A tryptophan in a loop marks one edge of the site examined here on a nitrate reductase from Hyphomicrobiales. Beside it lie strands bearing valine, leucine and methionine side chains, and a helix presenting a lysine and an arginine. The starting design, a 63-residue minibinder, faced this surface with its second and third helices. All complexes were modelled, and every binding outcome is a prediction from those models rather than a measurement.

Target sequence: MSNTFVNPLSRGTPGVVNKARAIKQWAREQLALPDWAVVSVNELACHLPGCPPKETVVLVMRDGATMQVSIHKAMQQVTEDDIADAFASMRGRENGS

Starting binder sequence: SEEELLDALMALTDRPGFTPADFERVVDEWWDRYASRMSPREQRNFLAGAQSAFERWERRRAQ

Backbone model:
């Protein structure tokens, strides 16, 4: 596997279709989500002048709790650390952690 | 239009047998299919509307 000296999912290199799944998995792990929780990963592309750069919005919807985090990066640039940081900040605000 | 999509999503959540996995699949598929045709405002409205639809659906399921 000469072109895969990194594994398919660990560094976000496999291509467009797998990045959204990787981000969902990172969110599920960070929040210990059950399999039935809803996680949506959505890239907002802005074509208008003066708009912020691309933004990746992660929605987590579960019984009794709905969370939204924004990462000001294109989806392909989002890292596992970005996800961990976003939800750690959100949990601190929500729970006083 | 994002309004038509949100109306359809709410109608789906009213159907018996609709699951959270179905909700996630529909949101993902519709975003993948339609988001590039939406303005940034419409995109944010769709996401906010999906969140509201889930919360409304959750309340009904929890009772």
């Amino acid at each position: 596997m000469s072109n895969t000296f990194v594994n398919p999912l660990s560094r976000g290199t496999p291509g467009v279709v797998n990045k959204a799944r990787a981000i969902k998995q990172w969110a599920r792990e960070q929040l210990a989500l059950p399999d039935w929780a809803v996680v949506s990963v959505n890239e907002l592309a802005c074509h208008l002048p003066g708009c912020p750069p691309k933004e990746t919005v992660v929605l987590v919807m579960r019984d009794g709790a709905t969370m939204q985090v924004s990462i000001h990066k294109a989806m392909q640039q989002v890292t596992e650390d970005d996800i961990a940081d976003a939800f750690a900040s959100m949990r601190g605000r929500e729970n006083g952690s | 239009s994002e309004e038509e999509l949100l109306d359809a999503l709410m109608a789906l959540t009213d159907r018996p047998g609709f699951t959270p996995a179905d909700f996630e699949r529909v949101v993902d598929e519709w975003w993948d299919r339609y988001a590039s045709r939406m303005s940034p405002r419409e995109q944010r409205n769709f996401l906010a509307g999906a969140q509201s639809a889930f919360e409304r659906w959750e309340r009904r399921r929890a009772q």

Each round altered the parent, meaning the best design up to that point. Residues belong to the binder unless assigned to the target.

Round 1 made the swap Val27Ile in the second helix, where valine only grazed target Ser40. Its effect on binding was evaluated, and the predicted call was neutral. Isoleucine reached Ser40 no better, suggesting that the extra carbon found little to cover. The parent was kept.

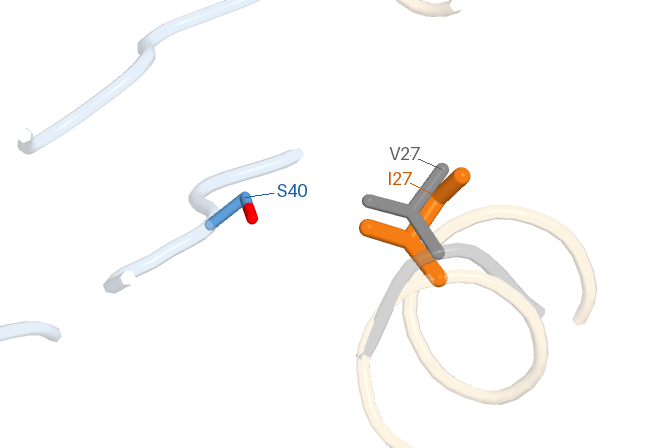
Val27Ile beside target Ser40, with the old side chain in gray, the new one in orange and target residues in blue. These views use one predicted model apiece and draw its polar contacts as dashes; some don't hold up in repeat predictions, and the text doesn't count them.

Round 2 introduced Glu24Arg, also in the second helix. The glutamate formed salt bridges with target Lys24 and Arg28, lay against target Val38 and Val39, and hydrogen-bonded to the Val39 backbone. The swap pushed predicted binding sharply downward. No reliable complex emerged, probably because a positive charge now faced a positive patch, and the parent stood.

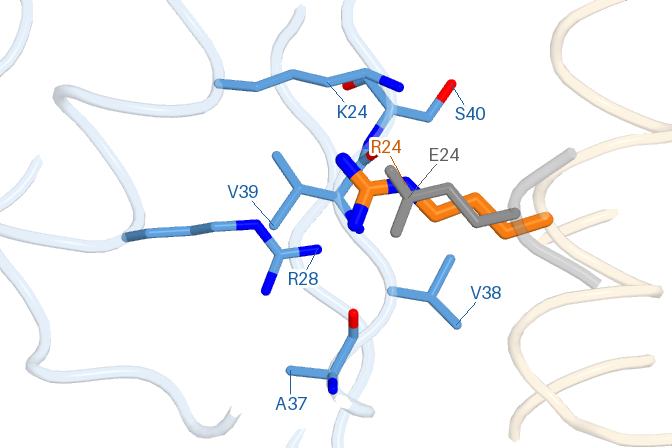
Glu24Arg with target Lys24, Arg28, Val38 and Val39.

Round 3 combined Pro20Ile/Trp31Thr/Arg44Tyr. Pro20 rested on target Trp36, Trp31 covered target Asn42 and Leu44, and Arg44 lay on that same leucine while pairing with target Glu55. In the model, association seemed to deteriorate severely, and the variant was dropped. Its placement was too uncertain to read contacts from. Losing the tryptophan's broad ring or the arginine's charge could have mattered, but no single swap could be blamed.

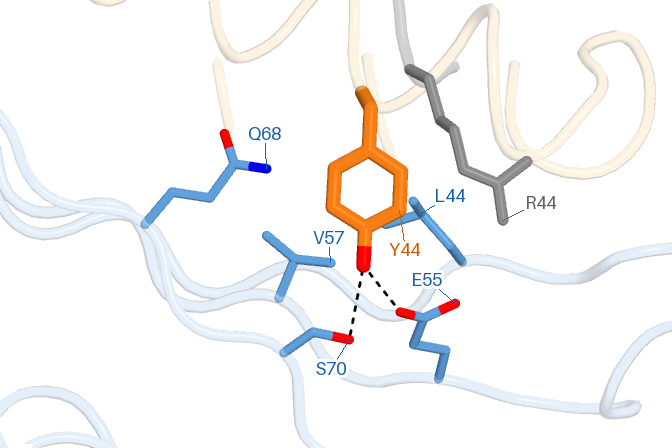
Arg44Tyr with target Leu44, Glu55 and Val57.

Round 4 tested Glu24Val/Val27Ile/Glu55Tyr. Glu24 engaged the target's basic pair, Val27 brushed target Ser40, and Glu55, in the third helix, touched and hydrogen-bonded to target Thr66. There was reason to expect much weaker binding, and the parent was retained. The complex could not be modelled with confidence. Since Val27Ile alone had been neutral, suspicion fell on the other swaps, particularly the removal of the acid at position 24.

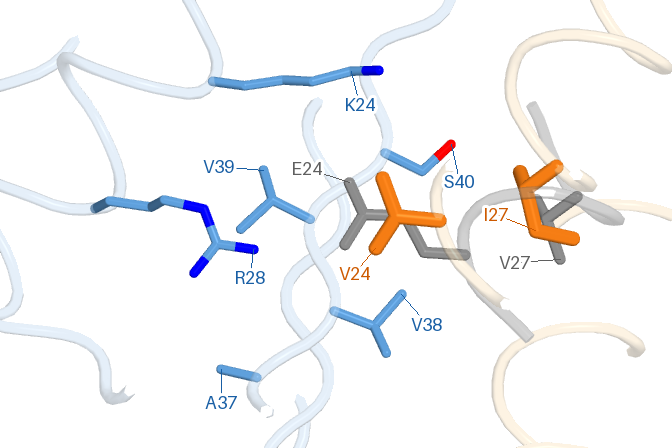
Glu24Val and Val27Ile with target Lys24, Arg28, Val38, Val39 and Ser40.

Round 5 made Phe54Leu in the third helix, where the ring sat against target Val38, Met61 and Arg62. Predicted affinity fell, so the swap was discarded. Leucine still reached Val38 and Met61 but not Arg62. Although Gln51 gained target Leu59, Phe23 came away from target Met61, Leu47 from target Leu59 and Glu58 from target Asp63. The smaller side chain apparently filled this space less well than a flat ring.

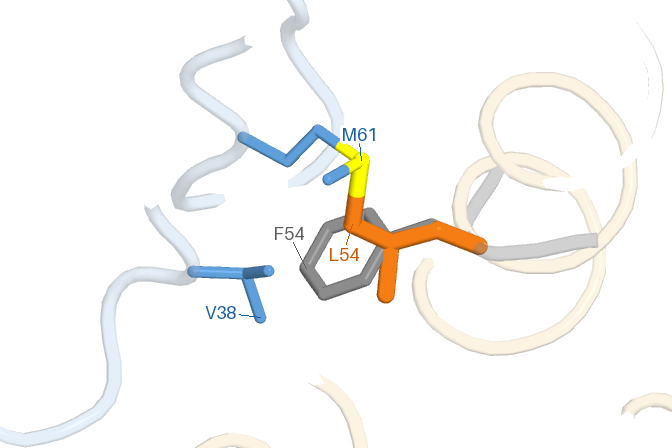
Phe54Leu with target Val38 and Met61.

Round 6 examined Glu24Gln, which removed the charge that paired with target Lys24 and Arg28 while preserving the side chain's shape. The computed verdict on binding was unfavorable, and the parent stayed. Glutamine kept the packing on target Val38 and Val39 and the backbone hydrogen bond, but offered only a hydrogen bond to Arg28 in place of the salt bridges. This pointed to the charge itself as valuable.

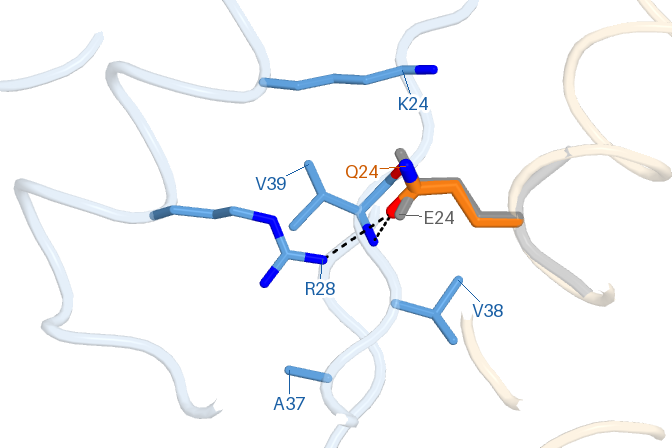
Glu24Gln with target Lys24, Arg28, Val38 and Val39.

Round 7 joined Phe23Tyr/Gln43Ile/Phe54Trp. Both phenylalanines contacted target Val38 and Met61, Phe54 also met target Arg62, and Gln43 leaned on target Leu44. Together the swaps drove predicted binding far downward and were set aside. The model gave no trustworthy arrangement of the two proteins. Enlarging both rings may have crowded their shared patch, though the swaps were not separated.

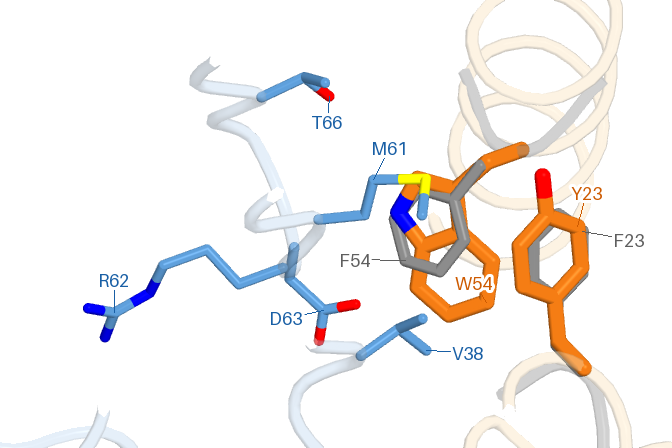
Phe54Trp and Phe23Tyr with target Val38, Met61 and Arg62.

Round 8 introduced Glu55Leu, replacing the binder glutamate that touched and hydrogen-bonded to target Thr66. Modelled association seemed to improve, and the variant became the parent. Leucine gave up the hydrogen bond but spread across target Gly64, Ala65 and Thr66, while Gln51 settled onto target Leu59. These small residues carry no charge to pair with a carboxylate, so a nonpolar side chain was probably cheaper to bury against them.

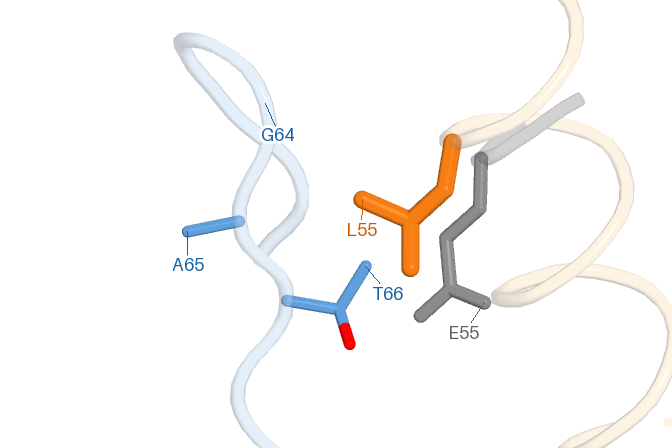
Glu55Leu with target Gly64, Ala65 and Thr66.

Round 9 made Glu24Asn at the residue linking target Lys24 and Arg28 with the Val39 backbone. Binding was expected to be weaker, and the parent was unchanged. Asparagine retained only the contact with target Val38, evidently lacking both the charge for the salt bridges and the reach for the backbone. A new contact between Pro40 and target Cys46 did not compensate.

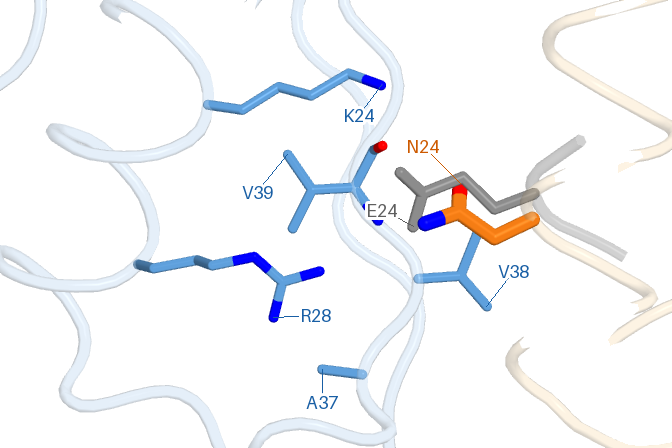
Glu24Asn with target Lys24, Arg28, Val38 and Val39.

Round 10 tested Phe54Tyr, adding a hydroxyl to the ring that lay on target Val38, Met61 and Arg62. Computed affinity rose, and the swap was carried forward. Tyrosine preserved that packing and hydrogen-bonded to the backbone of target Asp63. Farther away, Trp31 gained packing and a backbone hydrogen bond at target Glu43, and Gln43 bonded to the backbone of target Ala45. The position seemed to suit a ring with a polar tip able to reach the neighboring loop.

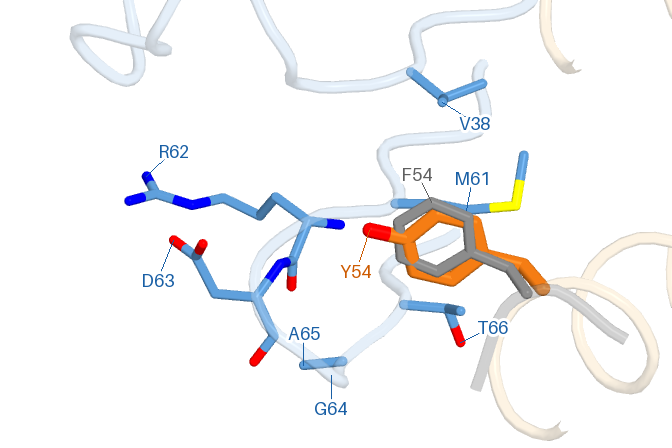
Phe54Tyr with target Val38, Met61, Arg62 and Asp63.

Round 11 combined Ser1Gly/Ala50Val/Glu58Ala. Ser1 had no lasting target contact, and Ala50 scarcely reached target Met61. Glu58 touched target Gly64 and bonded to its backbone, but sat near the like-charged target Asp63. The predicted effect on binding was favorable, and all three swaps entered the parent. Val50 now pressed on Met61, Ala58 only skimmed Gly64, and Gly1 remained clear of the target. Trp31 lost its contacts with target Glu43, and Asp28 a hydrogen bond to target Ser40. Fuller packing and relief of repulsion were both plausible causes, but neither was tested alone.

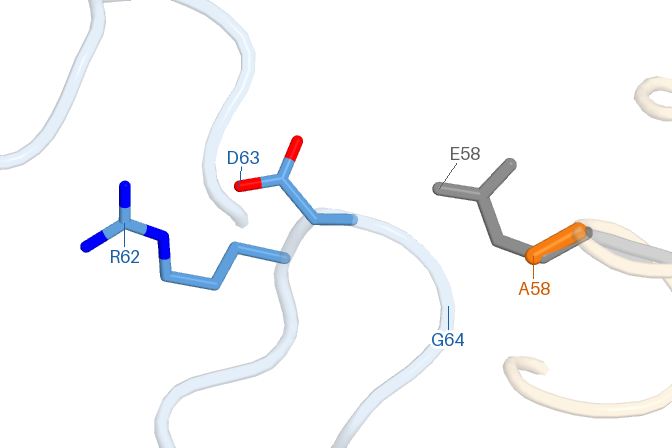
Glu58Ala with target Arg62, Asp63 and Gly64.

Round 12 made Asp32Asn at a second-helix position with no stable target contact. The swap moved predicted binding essentially nowhere and was not adopted. Asparagine also stayed off the target, suggesting that this charge had no partner to lose.

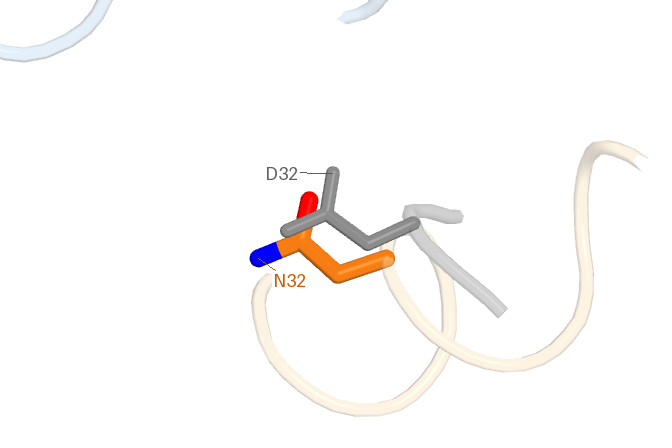
Asp32Asn, with no target residue near enough to draw.

Round 13 introduced Ser36Ala, likewise in the second helix and away from the interface. Modelled association seemed to hold, and the parent remained. Alanine made no contact either, and its general preference for helices brought no evident benefit.

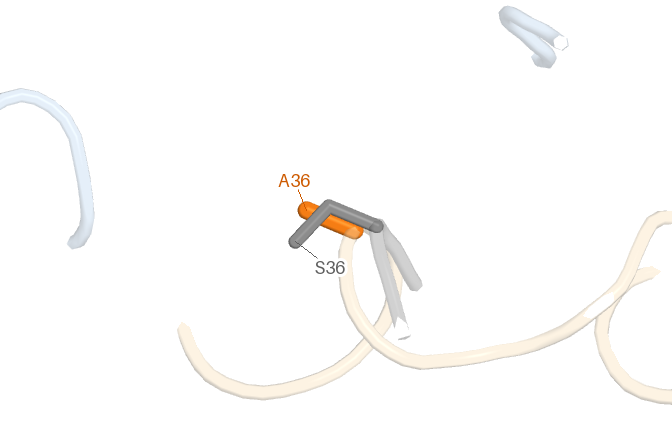
Ser36Ala, with no target residue within drawing distance.

Round 14 applied Glu24Arg to the current parent, whose glutamate still engaged target Lys24, Arg28, Val38 and Val39. There was reason to expect far weaker binding, and the swap was rejected. This time contacts could be read: arginine touched Val38, lost the salt bridges and backbone bond, and sat close to the positive Arg28. That supported the repulsion inferred in round 2.

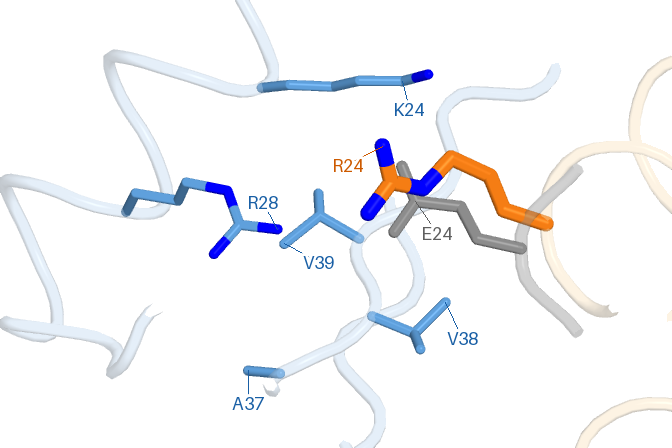
Glu24Arg with target Lys24, Arg28, Val38 and Val39.

Round 15 tested Glu2Pro at the start of the first helix, where glutamate made no sustained contact with the target. Predicted affinity stayed about where it was, as did the parent. Proline, usually tolerated in a helix's first turn, also lay outside the interface. Pro40 lost its contact with target Cys46 at no evident cost.

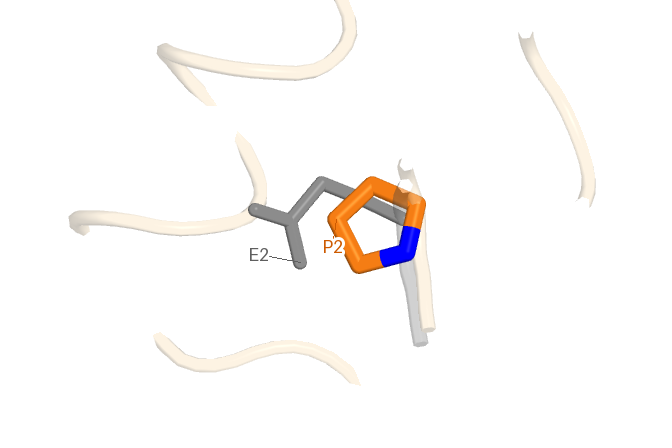
Glu2Pro, with no target residue close enough to show.

Round 16 examined Pro20Val at the residue resting on target Trp36. The computed call on binding was neutral, and proline was kept. Valine held Trp36 and also touched target Val38, so either compact nonpolar side chain appeared adequate at this edge.

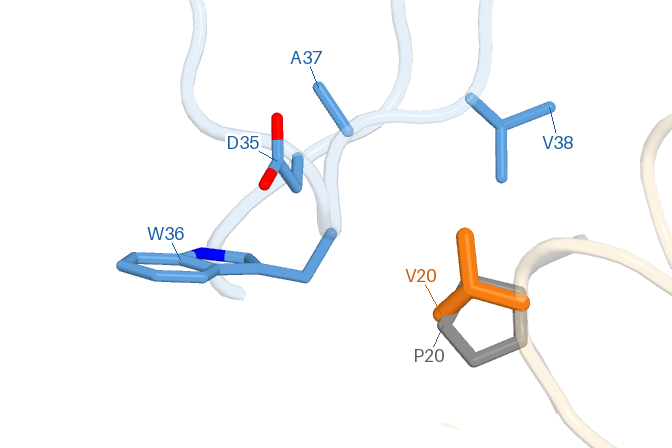
Pro20Val with target Trp36 and Val38.

Round 17 made Gln51Ile in the third helix. Glutamine lay on target Leu59 and Thr66 and hydrogen-bonded to target Thr66 and Gln68. The swap left predicted binding basically level and was not taken up. Isoleucine kept the packing without the hydrogen bonds, while Leu55 slipped off target Ala65. Those bonds may have been worth little, or nonpolar burial may have offset their loss.

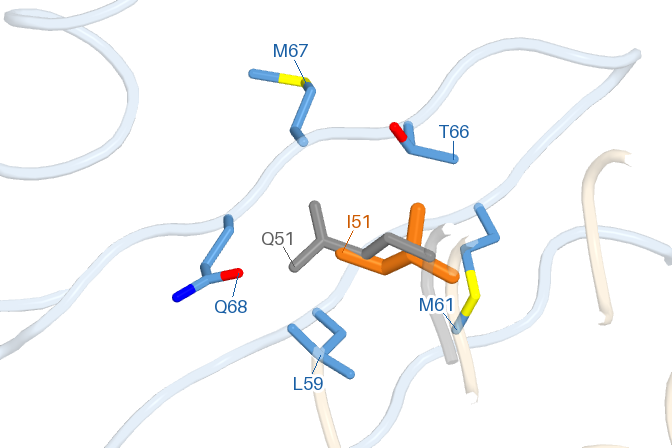
Gln51Ile with target Leu59, Thr66 and Gln68.

Round 18 introduced Gln43Phe, where glutamine by then only brushed target Leu44 and Ala45. Modelled association seemed to deteriorate greatly, and the parent was retained. The ring settled on Leu44 and Leu55 gained target Gly64, but Pro40 lost target Cys46 and Leu47 lost target Asn42. Added bulk may have shifted the third helix, although these contacts did not fully explain so large a drop.

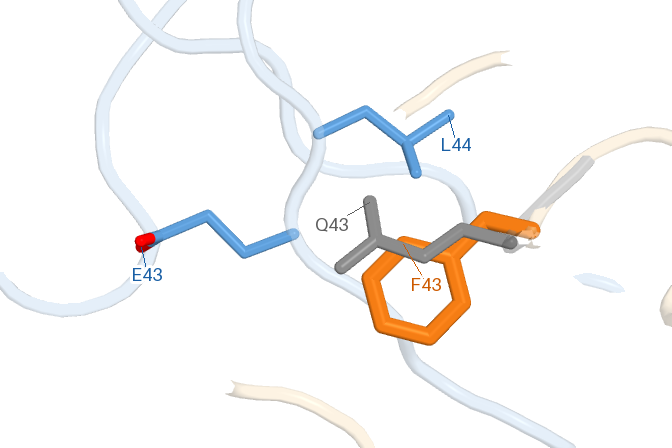
Gln43Phe with target Glu43 and Leu44.

The best design was the parent established in round 11, carrying Ser1Gly/Ala50Val/Phe54Tyr/Glu55Leu/Glu58Ala. It was predicted to bind far better than the starting design, and its interface was modelled with confidence.

Final binder sequence: GEEELLDALMALTDRPGFTPADFERVVDEWWDRYASRMSPREQRNFLAGVQSAYLRWARRRAQ

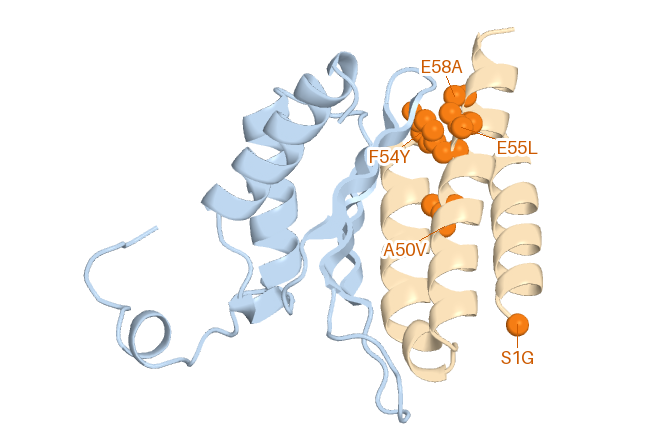
The whole final complex, with the target in pale blue, the binder in pale orange and side chains that differ from the start as orange spheres.

Overall, the predictions favored a charged anchor beside broad nonpolar packing. Position 24 called for glutamate, with the charge to pair with target Lys24 and Arg28 and the length to reach the target's Val39 backbone. Position 54 favored a ring against target Met61 and Arg62, with tyrosine ahead of phenylalanine, although its bond to the target's Asp63 backbone was not among the final contacts. Leucine suited position 55, over target Ala65 and Thr66. Valine at 50 and alanine at 58 were favored as part of a group, while position 20 accepted proline or valine and position 51 glutamine or isoleucine.

Phe23, Trp31 and Leu47 supplied further packing on the target's strands, and Asp28 and Arg44 paired with target Lys24 and Glu55, respectively, though none was varied alone. The predictions argued against a neutral or positive residue at 24, leucine at 54, phenylalanine at 43 and, more tentatively, an acid near target Asp63. Single swaps away from the interface offered no predicted gain.